# Side-chain preferences of a minibinder against a YtzH-like protein

The target is the YtzH-like protein from *Anaerobacillus*.

Target sequence: MNYQDQLTLLSDILKNQHAQNHGTEDEFNQIHRLAESLQAKGELDDQMRQTLASIADYCANRNCTENSGQISQWIQSIEEISVPYPHE

Starting binder sequence: MSEELELIKKIFKFLIELAKDFGNDELAESFEEILKKSETAEQYRLEAEKAAKEHGFSVLVKTIFKKAER

Backbone model:
């Protein structure tokens, strides 16, 4: 399975949490599973691996809504990789 | 009728691979059984969501179906 597809899925779930200012236990579990799976693949650069580790920490130990700005930054970072630029 | 079925087959291939990546071969087998048994798009969606709930995959399944419909 393409890691970009998993990144897009992770981004979509985070967007849903961000828009609702709320996360369910199921959402946190699935975000955590995706973050762990992506880190295990070893195809990502160090910046993205750090972002995934931060997302996993968010799922493991944090309340769902206190870092809305961080969630937005994580979404942006993921989308920059999952939608490649430039065109040639 | 066949466009919707082709899309659903793509979705199920993605779901099967995802379940295997998470080490949940039981869920992957459930998705394979649903793909063989079901005849309508509604049956496929309903059965996929049932299996997902039993294994804690509901959010992933919903998100994947939403993505595929874009």

All structures and binding outcomes described here are computed predictions, and none comes from an experiment.

## 1. A68M

The predicted effect of A68M is stronger binding. Neither alanine nor methionine at this helix 4 position keeps a contact with the target, so any benefit is presumably indirect. The neighboring binder residue K67 shifts from target T8 to Y85, while binder D21 loses its salt bridge to target K41. This mutant becomes the current lead.

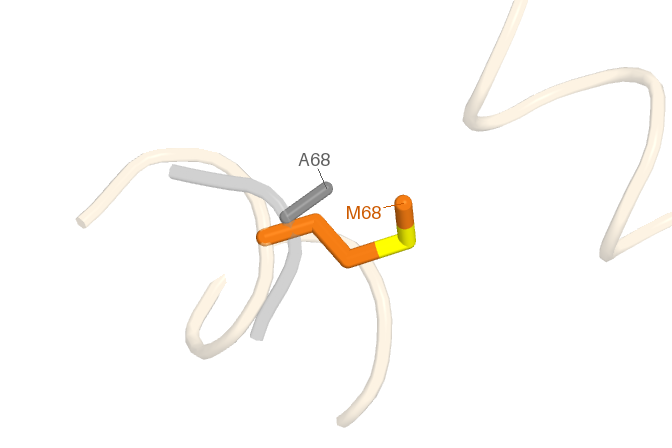
A68M has no target residue near enough to draw; close-ups show old side chains in gray, new ones in orange and target residues in blue. These views use one predicted model apiece and draw its polar contacts as dashes; some don't hold up in repeat predictions, and the text doesn't count them.

## 2. F14H+E17I+I64M

F14H+E17I+I64M is predicted to leave a weaker binder. In the current lead, F14 on helix 1 rests against target M1 and D5, binder E17 grazes target M1, and I64 on helix 4 covers target L9. The mutant cannot be placed reliably, so the responsible mutation is unknown.

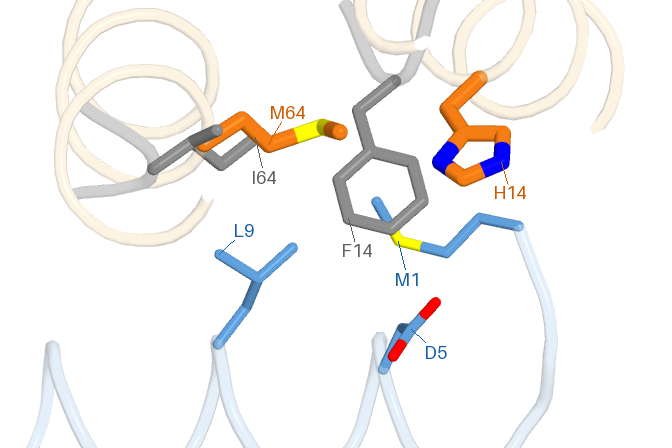
F14H and I64M with target M1, D5 and L9.

## 3. A51V+L60D+R70Q

With A51V+L60D+R70Q in place, predicted binding falls sharply. Binder A51 (helix 3) and R70 (the tail) have little or no target contact, whereas L60 (helix 4) lies against target Q30 and L34. No dependable complex emerges, but burying a carboxylate in place of leucine is a plausible cost.

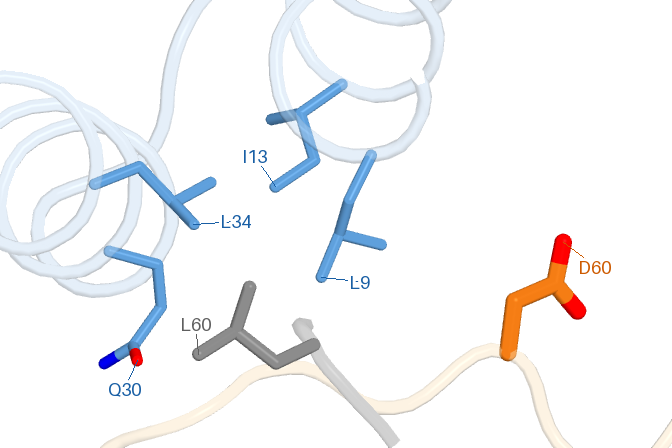
L60D, overlaid on the earlier pose, with target L9, I13, Q30 and L34.

## 4. F22W+T63H+K67F

In the F22W+T63H+K67F mutant, modelled binding is far weaker than in the current lead. Beforehand, binder F22 (helix 1) meets target R33 and S37. On helix 4, T63 meets target L9 and D12, and K67 forms a salt bridge with that aspartate. The new arrangement is uncertain, although phenylalanine cannot keep the charge pair and the larger rings may crowd the interface.

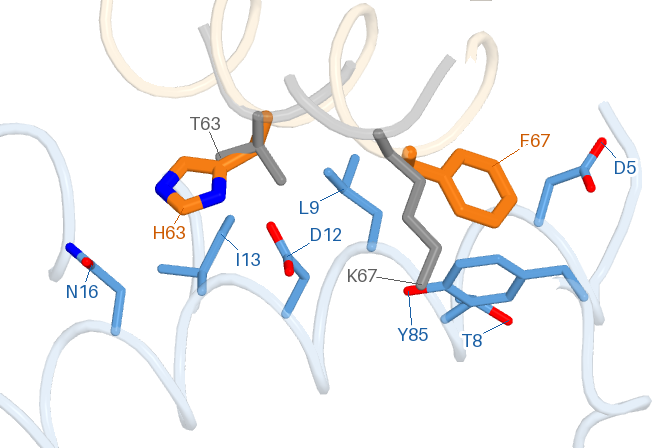
T63H and K67F with target L9, D12, Y85 and their neighbors.

## 5. F14L+F57K+R70Q

Here F14L+F57K+R70Q is examined, and computed binding is greatly diminished. The mutant has no trustworthy placement. Binder F57, at the start of helix 4, previously leans on target R33, so lysine there may introduce repulsion. The changes at binder positions 14 and 70 cannot be judged separately.

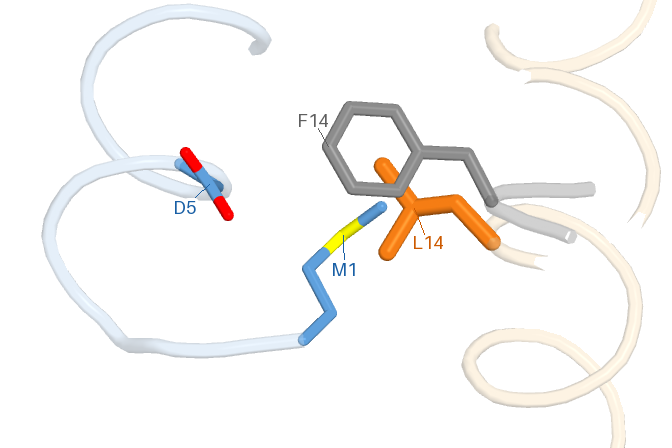
F14L, overlaid on the earlier pose, with target M1 and D5.

## 6. F57M+T63V+K67D

Swapping in F57M+T63V+K67D lowers the expected affinity. Binder D67 still touches target Y85, but sets a negative charge beside target D12, where lysine supplies a salt bridge. This reversal is the likeliest cause, although binder V63 also loses target L9, and binder M57 only brushes target Q30 and R33. The current lead still carries A68M alone.

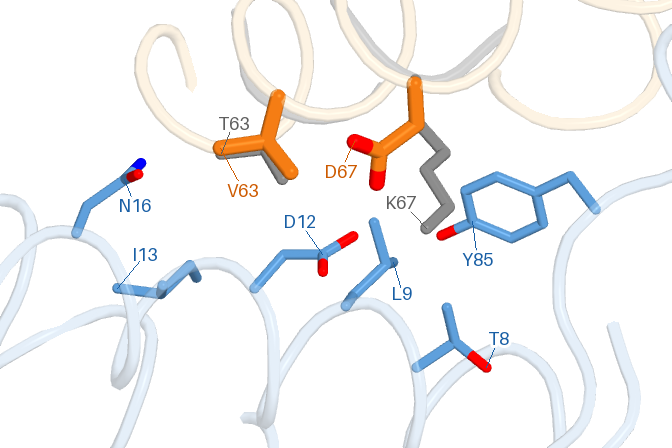
K67D and T63V with target L9, D12, Y85 and nearby residues.

## 7. F14L+L60Y

F14L+L60Y is predicted to give tighter binding. Binder Y60 keeps leucine's contacts with target Q30 and L34, extends to L9 and I13, and hydrogen-bonds to Q30 and R33. A ring tipped with a hydroxyl appears well suited to this nonpolar patch with a polar edge.

Binder L14 retains target M1 but gives up D5, while binder E17 and D21 gain hydrogen bonds to the target's M1 backbone and Q6, respectively. Tyrosine offers the more obvious explanation, but neither mutation is isolated. Both are carried forward.

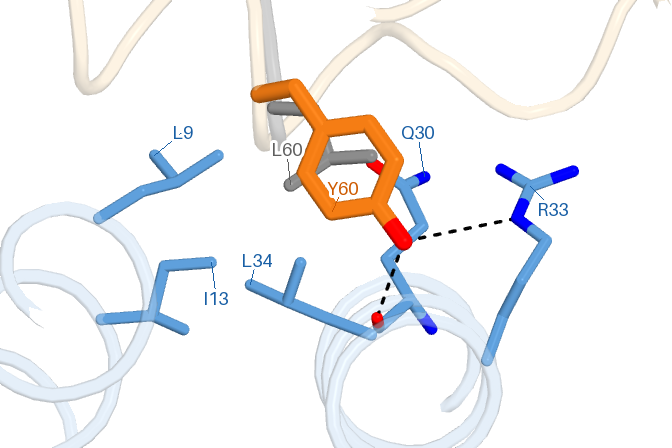
L60Y with target L9, I13, Q30, R33 and L34.

## 8. I64M

I64M alone leaves the design a weaker binder in the prediction. Both side chains contact target M1 and L9. Elsewhere, the backbones of binder V59 and Y60 lose hydrogen bonds to target Q30, while the Y60 and K66 side chains gain bonds to target Q30 and N16. Helix 4 may settle less favorably, and isoleucine is kept.

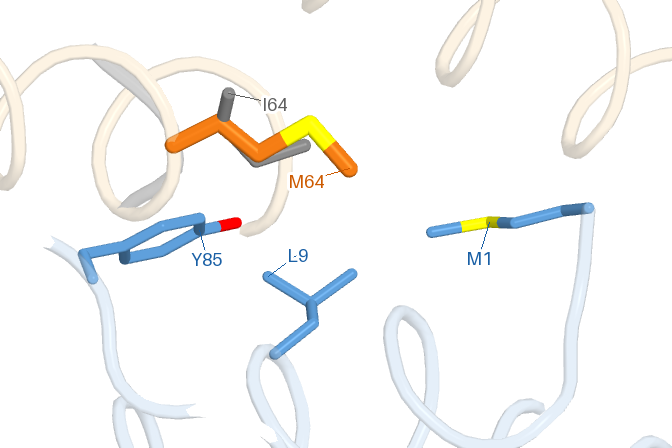
I64M with target M1, L9 and Y85.

## 9. F22D+F57S+I64M

With F22D+F57S+I64M in place, computed binding drops steeply. In the current lead, F22 covers target R33, L34 and S37, and binder F57 also adjoins R33. The mutant's position is unresolved, but replacing both rings with small polar groups probably strips away packing, on top of a mutation already unfavorable alone.

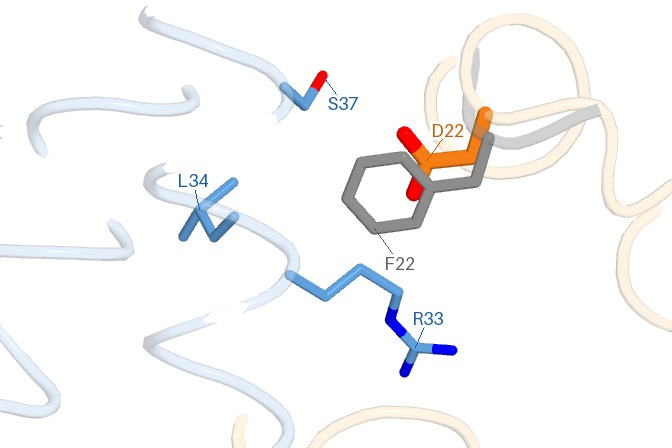
F22D, overlaid on the earlier pose, with target R33, L34 and S37.

## 10. E17D

In the E17D mutant, predicted binding is about as strong as in the current lead. The shorter acid on helix 1 still touches target M1 and hydrogen-bonds to its backbone, suggesting that either length serves. The mutation is not adopted.

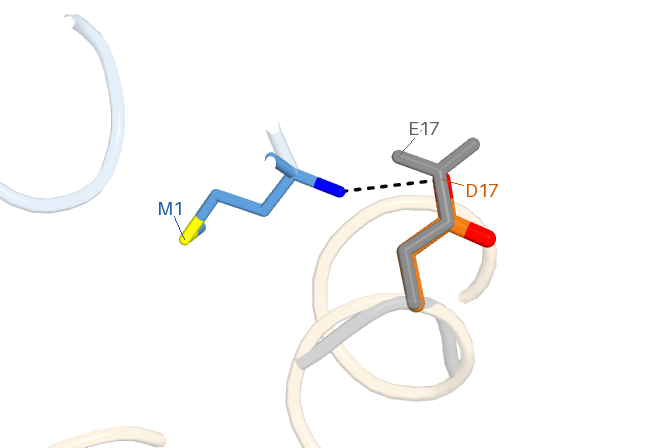
E17D with target M1.

## 11. F22L+F57M+Y60F+I64L

Here F22L+F57M+Y60F+I64L is examined, and modelled binding is diminished. Binder F60 preserves tyrosine's packing but none of its hydrogen bonds, and binder L22 no longer reaches target L34 or S37. Binder M57 leaves target R33, while binder L64 exchanges target M1 for Y85. The result is consistent with roles for the hydroxyl at 60 and the ring at 22, without separating them.

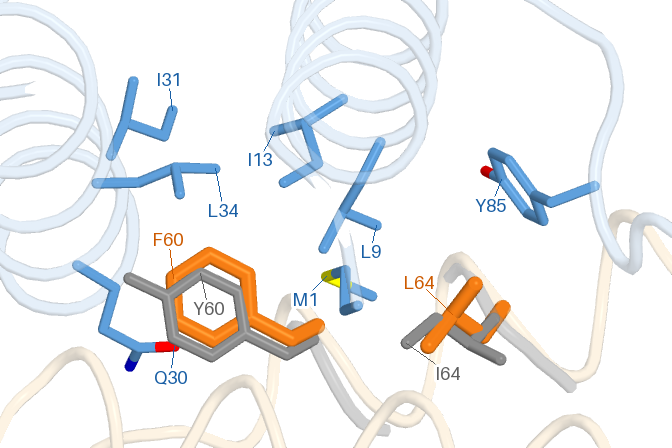
Y60F and I64L with target M1, L9, I13, Q30, L34 and Y85.

## 12. I64M+K67R+R70Q

Swapping in I64M+K67R+R70Q raises the expected affinity. The contacts explain little: binder M64 still meets target M1 and L9, binder R67 keeps the salt bridge to target D12, and position 70 stays free. Binder D21 does gain a hydrogen bond to the target's M1 backbone.

Since I64M alone is unfavorable, the gain presumably comes from the other mutations or their combination. Arginine's broad charged group may, for example, engage the aspartate better. All three enter the current lead.

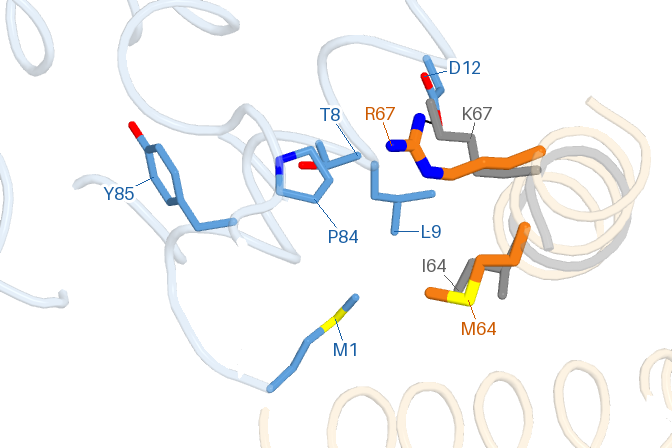
K67R and I64M with target M1, T8, L9, D12, P84 and Y85.

## 13. L18Y+F22M+S58D+R67A

L18Y+F22M+S58D+R67A is expected to bring much weaker binding. Without a credible complex, only the old contacts offer clues. Alanine cannot bridge to target D12, and S58D puts an acid on helix 4 near target D26. On helix 1, Y18 may crowd leucine's site against target M1 and Q6, while F22M removes the ring beside target R33.

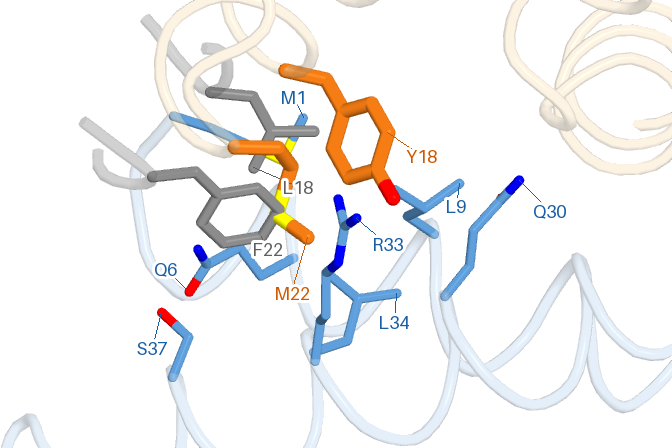
L18Y and F22M with target M1, Q6, R33, L34, S37 and their neighbors.

## 14. L14A+M64V+K66E

L14A+M64V+K66E is computed to leave a weaker binder. Binder A14 still touches target M1, but the short V64 loses target M1 and L9 and meets Y85 instead. Binder E66, on helix 4, lacks lysine's hydrogen bond to target N16. These losses apparently outweigh gains such as a salt bridge from binder D21 to target K41.

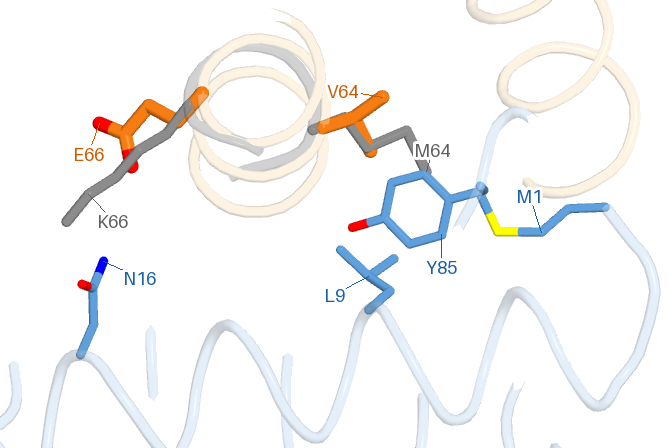
M64V and K66E with target M1, L9, N16 and Y85.

## 15. F12L+E49L+Y60I+R67K

With F12L+E49L+Y60I+R67K in place, predicted binding falls a long way. Binder I60 loses target I13 and L34, along with tyrosine's side-chain hydrogen bonds, which seems the main cost. Binder K67 preserves the salt bridge to target D12. Positions 12 (helix 1) and 49 (helix 3) of the binder make no lasting target contact, though they could affect its fold.

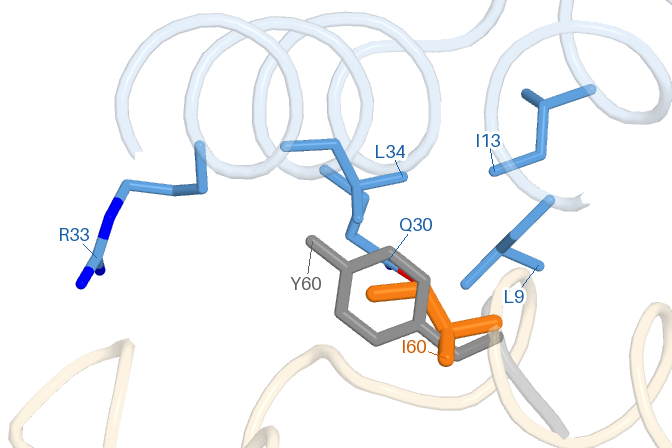
Y60I with target L9, I13, Q30, R33 and L34.

## 16. N24E+E32S+E39L+F57M

In the N24E+E32S+E39L+F57M mutant, modelled binding is stronger than in the current lead. Binder E24, at a previously unengaged loop position, forms a salt bridge with target R33. The binder's F22 backbone also bonds to that arginine, and binder K10 reaches target P86.

Binder S32 (helix 2) and L39 (a loop) remain off the interface, and M57, like the ring it replaces, only skims the target. The new charge pair is the most plausible contributor, though it is not tested alone. All four mutations are kept.

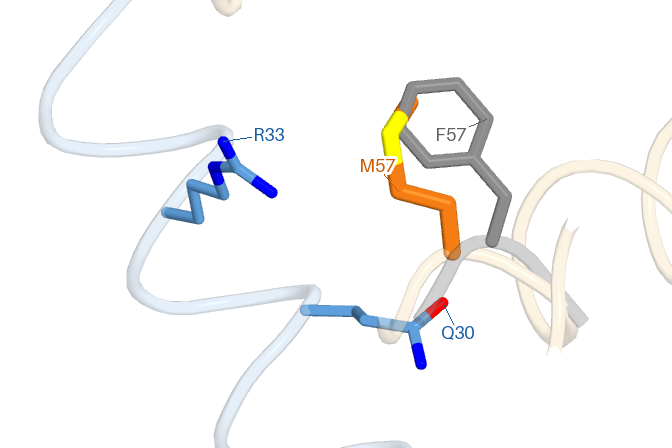
F57M with target Q30 and R33.

## The resulting design and what the target favors

The best design is mutant 16, which carries F14L+N24E+E32S+E39L+F57M+L60Y+I64M+K67R+A68M+R70Q and is predicted to bind far more strongly than the starting binder.

Final binder sequence: MSEELELIKKIFKLLIELAKDFGEDELAESFSEILKKSLTAEQYRLEAEKAAKEHGMSVYVKTMFKRMEQ

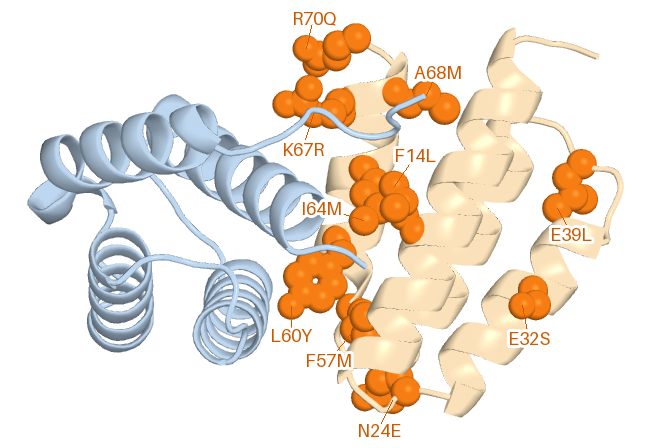
The final complex, with the target in pale blue, the binder in pale orange and side chains that differ from the start as orange spheres.

The predictions favor an interface carried by binder helices 4 and 1. At its center they prefer tyrosine at 60, whose ring spans target L9, I13, Q30 and L34 and whose hydroxyl bonds to the Q30 backbone. Binder V59, T63 and a sizeable nonpolar residue at 64 surround it, with the merit of methionine at 64 uncertain. On helix 1, phenylalanine at 22 covers target R33, L34 and S37, while binder L18, D21 and either acid at 17 engage the target's N-terminal end.

Around this center, the models favor complementary charges: arginine or lysine at 67 facing target D12, and probably glutamate at 24 facing target R33. Lysine at 66 adds a hydrogen bond to target N16. The changes to avoid are a smaller or charged residue at 60, replacement of F22, and loss of the positive charge at 67. Because these mutations occur in combinations, each preference remains an inference.